# Side-chain variants of a helical minibinder against Treponema 8-oxo-dGTP diphosphatase

This site on Treponema 8-oxo-dGTP diphosphatase posed a problem of mixed chemistry. Prolines, leucines and other nonpolar residues lay among charged side chains and accessible backbone, so a binder had to cover a greasy surface while accommodating the polar groups around it.

Target sequence: MKSEVNASVACIAFNGKKVLIAHRNPTGCMGNRWEFPGGKVEEGESDADAVVREFSEEFGETVAVGQKIAETTFKHNGKERVLRAYVVTVPHDGVEKKFTLSEHTEYRWAEVAEIPTLDFVDSDLLIYPQVVKFLADSIPE

Starting minibinder, 77 residues: QNIVLDEKGIRGLHSLMRLAKRHAKRLLKKAKKKKVKGLTRQMMATVRQIIATDSNDEIDRLLAELVSLVIQRNAAQ

Here is the predicted structure of the unmutated complex.
Amino acid sequence: MKSEVNASVACIAFNGKKVLIAHRNPTGCMGNRWEFPGGKVEEGESDADAVVREFSEEFGETVAVGQKIAETTFKHNGKERVLRAYVVTVPHDGVEKKFTLSEHTEYRWAEVAEIPTLDFVDSDLLIYPQVVKFLADSIPE
Amino acid sequence: QNIVLDEKGIRGLHSLMRLAKRHAKRLLKKAKKKKVKGLTRQMMATVRQIIATDSNDEIDRLLAELVSLVIQRNAAQ
Repeated sequence: MKSEVNASVACIAFNGKKVLIAHRNPTGCMGNRWEFPGGKVEEGESDADAVVREFSEEFGETVAVGQKIAETTFKHNGKERVLRAYVVTVPHDGVEKKFTLSEHTEYRWAEVAEIPTLDFVDSDLLIYPQVVKFLADSIPE
Repeated sequence: QNIVLDEKGIRGLHSLMRLAKRHAKRLLKKAKKKKVKGLTRQMMATVRQIIATDSNDEIDRLLAELVSLVIQRNAAQ
């Protein structure tokens, strides 16, 4: 549909001050790196539908889609790509139970401060400041 | 339309400063105890600047700088 720029979504799930991250399989350009869950938006698909679909595919759970908190562009193989990040709400019992992973080697709830010490996917790092800012705006006094 | 963004922006900047400093102090504490890896000298300098600044504009810039340094570290492996 959009011929010049591919779009991807990232799912930002919080559990308190921790955020869900997942470790990529060893294959591919950014293999063996940590990332926020997500993936490419398909033709004719809304961002919200892509978020729900990607989270269901990757973790076996249906999320509620919340606020878009970041949008960035980056170059991959000489082409502009767009990443749009959404806060998602995982069902309460889903946070307490183990997810079934289909596309990652592991997941964990990580403190946001930990992310700069990880081997993290570059495009997801571009939205890291907005993840920090959103958490800061959400912290009660 | 009111100046709601200005008021929310002011509150957000104060919260961001507190959170960013808390996170930076945790990184320094873990680095001192060797509980984290992958922190370069430049990243540690940026983390120390986050702790030291009283400027919200500097916090935004320093977080972006930290991201850039992480990407550079990743490219060097």

All structures and binding effects here were computed, and none was measured experimentally.

In the starting model, binder helix 3 laid L63, L66, V67, V70 and I71 across a target patch that included P116, L125 and P129, while binder R73 and N74 hydrogen-bonded to target backbone. Helix 1 reached target A113 and A136, and helix 2 met target P116 and T117. Each variant was made from the baseline, the best design at that point, and compared with it.

## L66K

L66K was predicted to be severely damaging. The helix 3 leucine had rested against target P116, and with lysine the binder could not be placed reliably. The likely cause was a charge introduced where the proline ring needed a nonpolar neighbor.

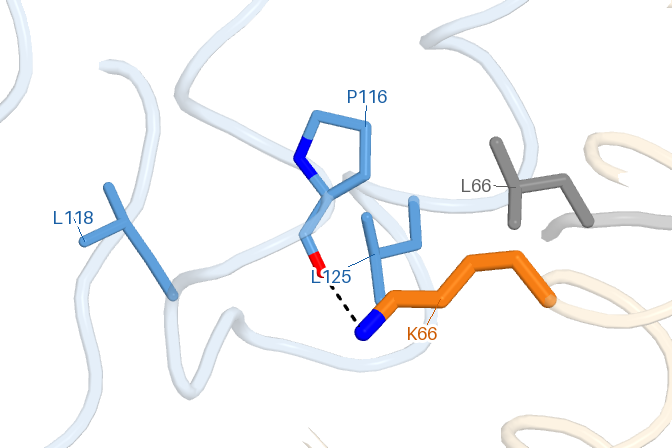
L66K beside target P116, L118 and L125, with the old side chain gray, the new one orange and target residues blue. Only one of the repeated predictions is pictured each time, with dashes for its possible hydrogen bonds; the text follows the consensus of the predictions, so the two can differ.

## R73E

R73E was expected to reduce affinity. From helix 3, arginine had hydrogen-bonded to the backbone of target P116 and L118. Glutamate cannot donate such bonds to carbonyl oxygens, which may explain why no dependable binding geometry emerged.

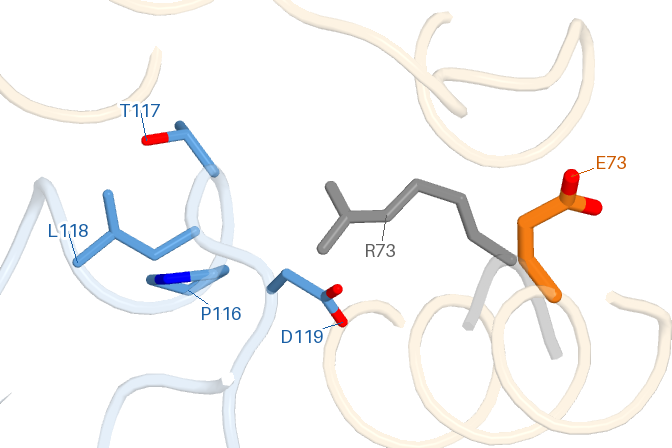
R73E with target P116, T117, L118 and D119.

## R73T

R73T was far inferior by the score. The position of the binder again became uncertain. Threonine was probably too short to reach the target backbone that arginine had bonded, and its beta-branched shape also suits a helix poorly.

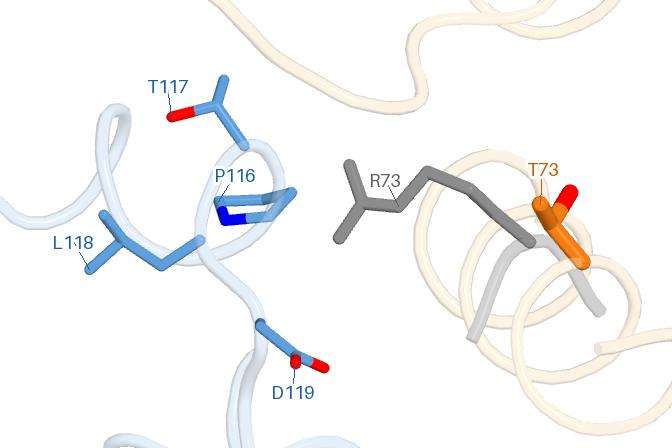
R73T beside target P116, T117, L118 and D119.

## K8R

K8R was predicted to be advantageous and became the baseline. Neither lysine nor arginine at this helix 1 position held a persistent contact with the target, and binder L63 loosened against target P129. The contacts did not explain the gain.

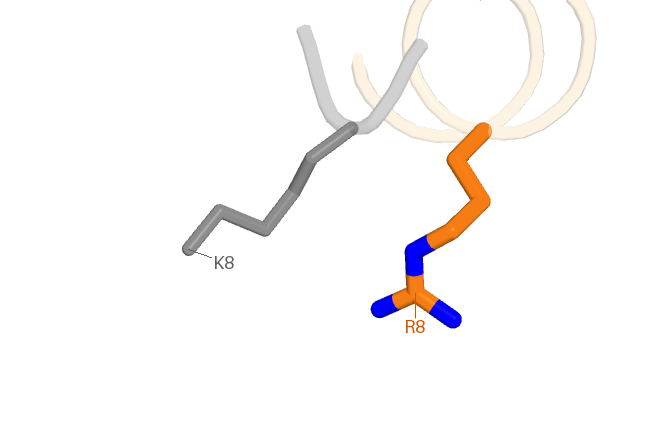
K8R with the old binder laid onto the new pose and no target residue near enough to draw.

## L63I

L63I left the score essentially unchanged and was not kept. On helix 3, leucine had only grazed target P129 and V132, whereas isoleucine settled against P129. Binder V67 meanwhile lost its packing with target L126, so one nonpolar contact may have offset the other.

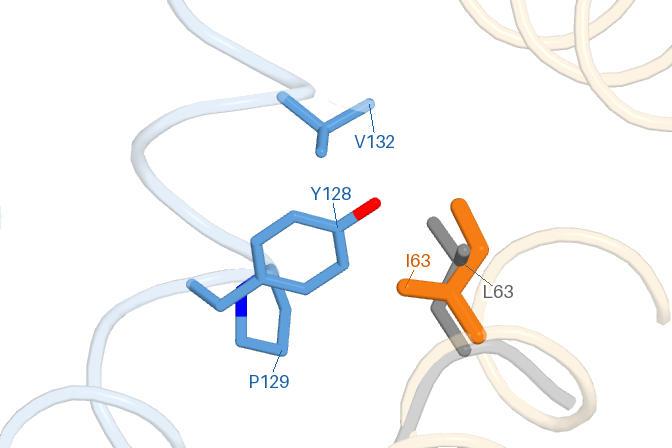
L63I near target Y128, P129 and V132.

## R73K

R73K was predicted to be tolerated, though arginine stayed in the baseline. Lysine merely brushed target P116, T117 and L118, without the earlier backbone bonds. Binder L63 regained target P129, but binder I71 lost target L126, and binder N74 lost target R33 and its bond to the F120 backbone. Set beside glutamate and threonine, this suggested that a long, positive side chain mattered more than the exact hydrogen bonds.

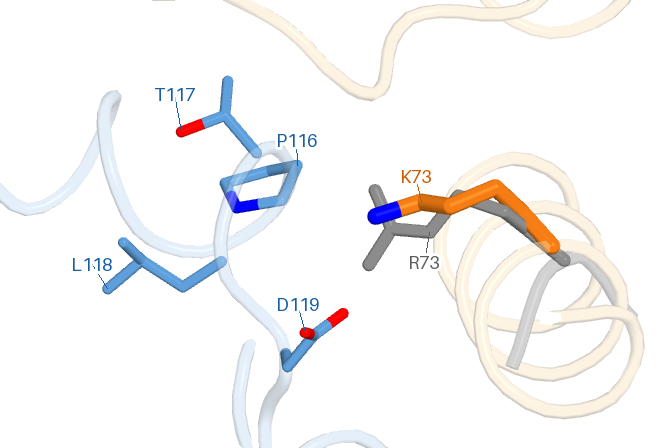
R73K alongside target P116, T117, L118 and D119.

## L16D

L16D scored about level with the baseline and was not adopted. The helix 1 leucine had lain against target K133 and A136, while aspartate scarcely reached K133. The binder shifted, bringing its L27, L63 and R73 against target P116, P129 and T117, respectively, as its I71 and N74 gave up contacts. That rearrangement may have compensated for the missing leucine.

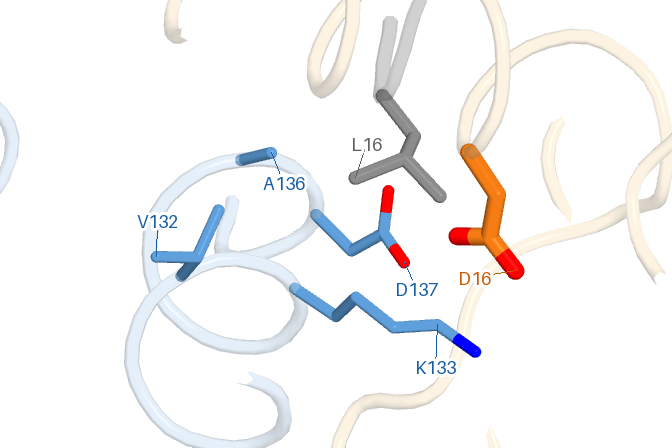
L16D with target V132, K133, A136 and D137.

## R73P

R73P was expected to reduce affinity sharply. No trustworthy model of the complex resulted. Proline could not supply arginine's bonds to the target backbone and, lacking an amide hydrogen, probably also disturbed helix 3.

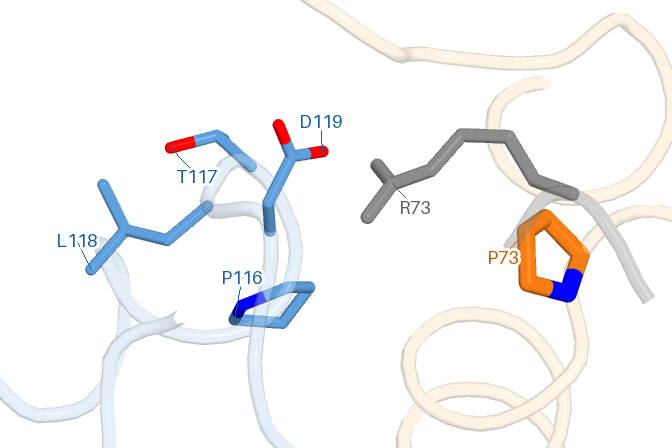
The R73P variant laid onto the earlier design's pose, with target P116, T117, L118 and D119.

## V70A

V70A was far superior by the score and joined K8R in the baseline. Valine had packed against target P116 and L125, which alanine touched only lightly. Elsewhere on helix 3, L63 gained packing with target P129 and R73 with target T117. A smaller side chain plausibly let the whole helix seat better, outweighing the local loss of contact.

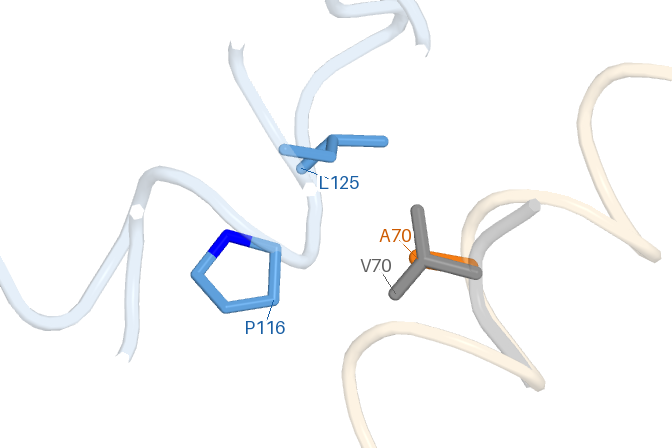
V70A beside target P116 and L125.

## H23I

H23I was predicted to be highly damaging. The helix 1 histidine had contacted target V112 and A113, and isoleucine kept only A113. The binder moved, its R26 losing a salt bridge to target E111 and its R18 approaching the like charge of target K17. Some new packing formed at target E114 and T117, but a branched aliphatic group apparently could not replace the flat, polar ring.

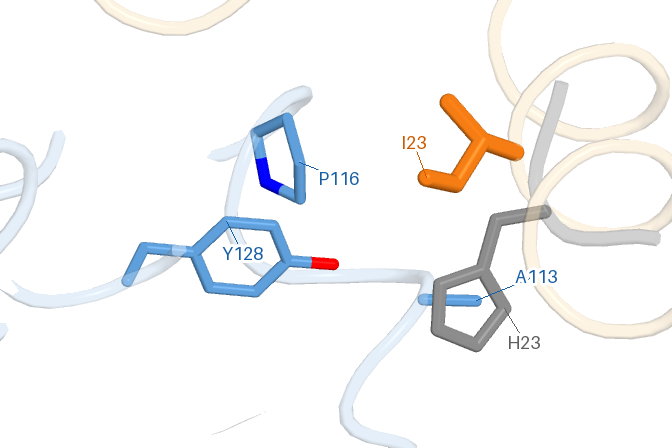
H23I with target A113, P116 and Y128, the old binder laid onto the new pose.

## R18M

R18M made little difference to predicted affinity and was not retained. This helix 1 arginine, salt-bridged to target E141 at the start, simply lay against it in the baseline. Methionine made no lasting contact, suggesting that the interaction contributed little.

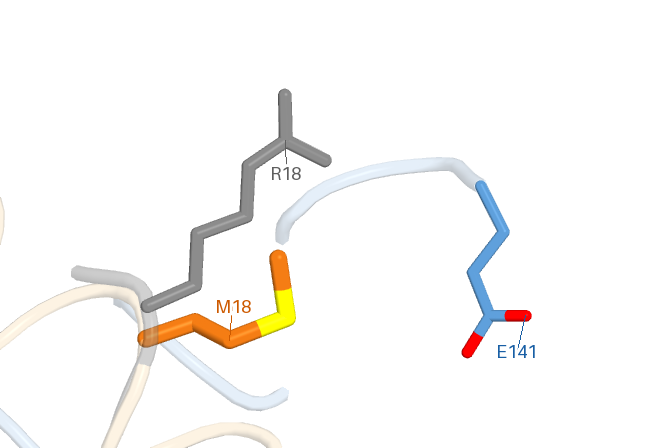
R18M near target E141.

## L16W

By the score, L16W was markedly inferior. Tryptophan met the same target residues as leucine: V132, K133 and A136. Binder S15 exchanged its packing with target A136 for a backbone hydrogen bond, and binder R73 lost its packing with target T117. These modest changes did not readily explain so large a penalty, although the bulky ring may have fitted poorly.

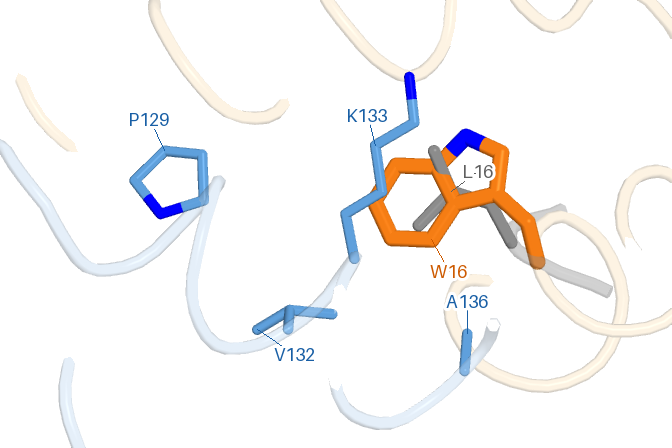
L16W with target P129, V132, K133 and A136.

## L19V

L19V was predicted to be tolerated but was not carried forward. On helix 1, leucine had covered target L135 and A136, whereas valine reached only A136, and binder L16 lost its own contact there. The full length of leucine therefore seemed dispensable at position 19.

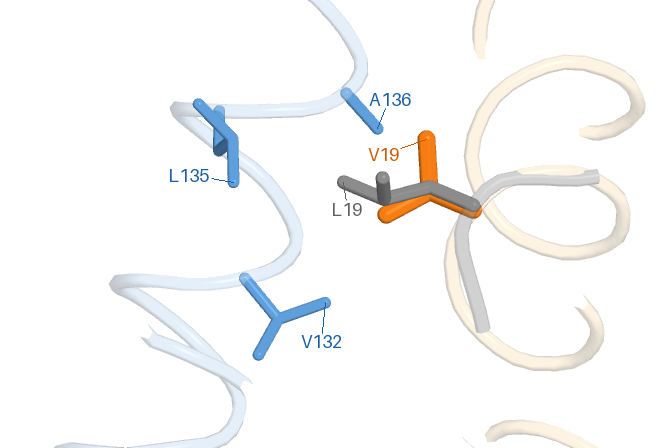
L19V beside target V132, L135 and A136.

## L27I

Reduced affinity was expected from L27I. The helix 1 leucine had skimmed target A113, E114 and T117, and isoleucine made firmer contact with A113. Binder A70 gained packing with target L125, while binder R73 lost its packing with target T117. Branching close to the backbone may have altered how the helices sat, but the contacts gave no clear cause.

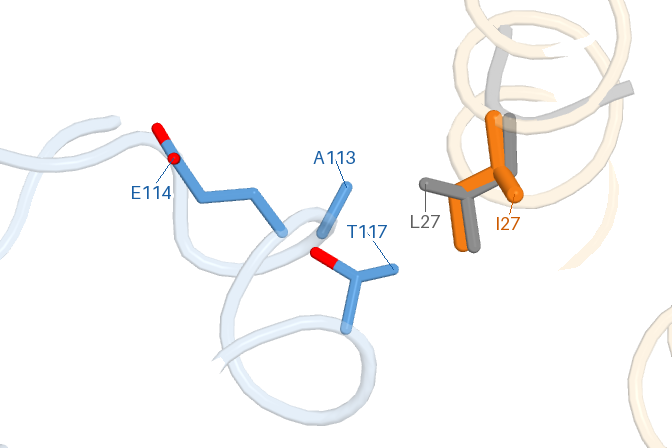
L27I near target A113, E114 and T117.

## L16E

L16E was inferior by the score. Glutamate retained target K133 but gave up leucine's contacts with target V132 and A136, so lost nonpolar coverage was a plausible cost. Aspartate had been tolerated here, but in a baseline lacking V70A and with a possibly compensating shift that glutamate did not show.

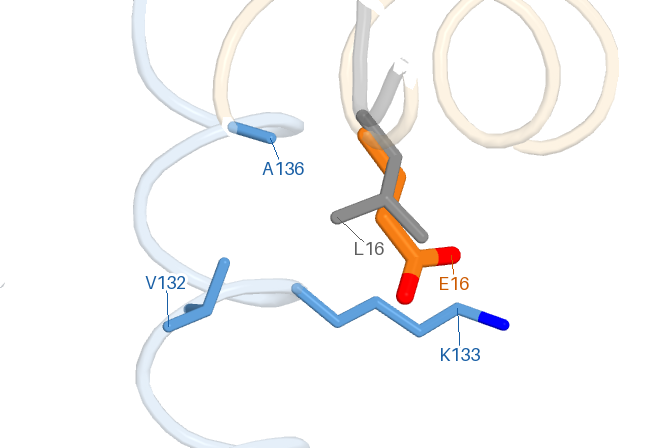
L16E with target V132, K133 and A136.

## V36H

V36H was expected to enhance affinity and entered the baseline alongside K8R/V70A. The helix 2 valine had leaned on target T117, whereas histidine had no consistent target partner. The binder repositioned, and I3 in its N-terminal loop packed against target K133 and F134, also bonding to K133 through its own backbone. Binder S15, L16 and L19 lost contacts with target A136, K133 and L135, respectively. The benefit thus appeared indirect, perhaps arising from the newly engaged loop.

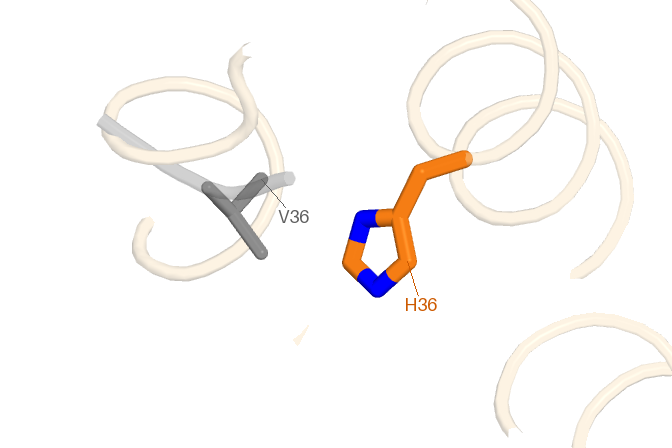
V36H with the old binder laid onto the new pose and no target residue close enough to show.

## L13Q

L13Q was predicted to be damaging. In the new baseline, this helix 1 leucine sat against target V132 and A136, and glutamine held neither. The pose shifted, restoring the earlier contacts of binder S15, L16 and L19 but separating binder I3 from target K133 and D137. A nonpolar residue at position 13 probably helped support the arrangement that engaged the loop.

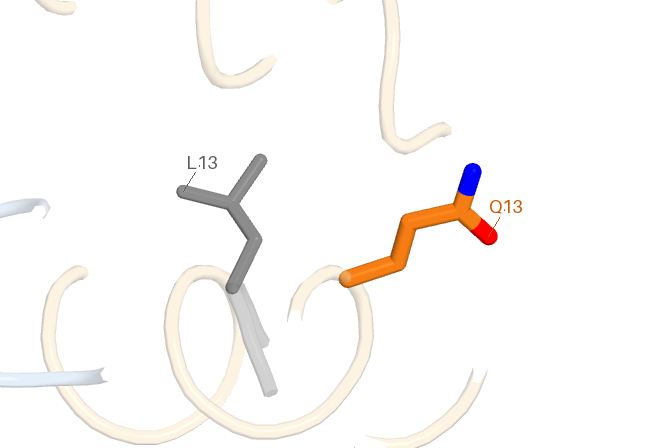
L13Q with the old binder laid onto the new pose and no target residue within drawing range.

## H23V

A large loss of affinity was predicted for H23V. Histidine in this baseline hydrogen-bonded to target E111 and packed against target A113 and E114, while valine retained only A113. The binder shifted, its I3 losing contacts and its R22 nearing the positive charge of target K17. As with isoleucine, the result suggested that histidine's shape or polarity helped position helix 1 beside this acidic stretch.

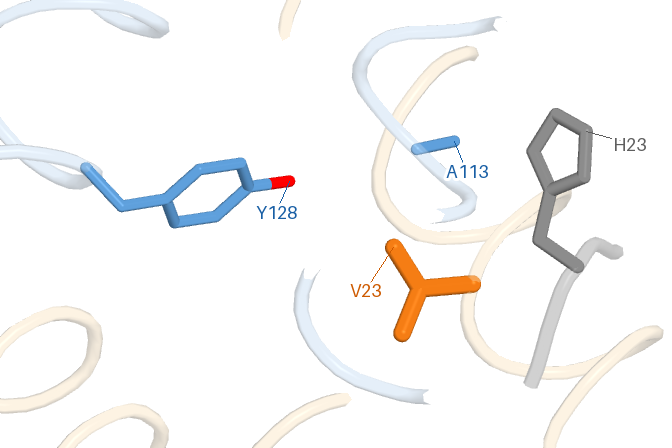
H23V with target A113 and Y128, the old binder laid onto the new pose.

## R8K

The reversion R8K was predicted to be neutral, so arginine remained. By this stage, arginine hydrogen-bonded to the backbone of target I139 and lay against target E141, while lysine rested against target P140 and E141. Either long, positive side chain seemed adequate in this pose, so the earlier advantage of arginine may have depended on the background.

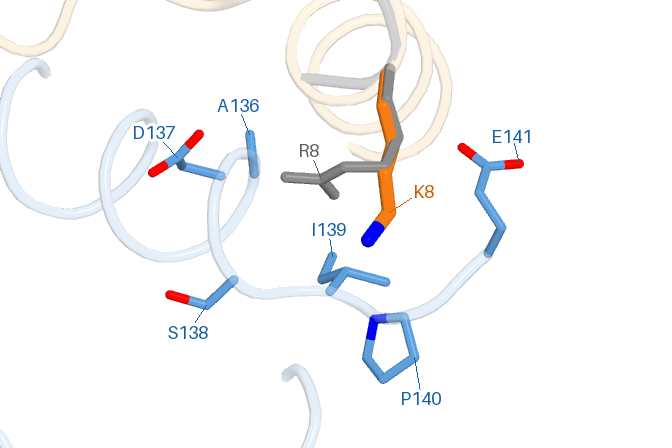
R8K beside target A136, D137, S138, I139, P140 and E141.

## K8R/V36H/V70A

The best design overall carried the mutations K8R/V36H/V70A. It was far superior to the start by the score, and its interface was predicted with confidence.

Final sequence: QNIVLDERGIRGLHSLMRLAKRHAKRLLKKAKKKKHKGLTRQMMATVRQIIATDSNDEIDRLLAELVSLAIQRNAAQ

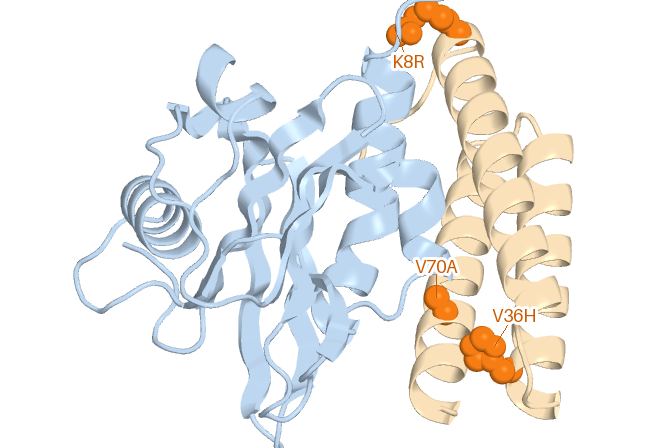
The whole final complex, with the target pale blue, the binder pale orange and the K8R/V36H/V70A side chains as orange spheres.

The predictions favored a nonpolar face on binder helix 3, with L63, L66, V67 and I71 covering target P116, L125, L126 and P129. Small alanine was strongly preferred to valine at binder position 70. Position 73 called for a long, positive side chain beside the backbone of target P116 to L118. The roles of binder V67, I71 and N74 rested on modelled contacts alone, since they were never mutated.

On helix 1, the predictions favored histidine at 23 near target E111 and A113, leucines at 13 and 16 against target V132 and A136, and leucine over isoleucine at 27. Histidine at 36 on helix 2 helped without a steady target contact. Binder positions 18, 19 and 63 accepted the substitutions tried, as did position 8 in the final background.

The binder changes to avoid were lysine at 66, glutamate, threonine or proline at 73, beta-branched aliphatic residues at 23, glutamine at 13, and tryptophan or glutamate at 16.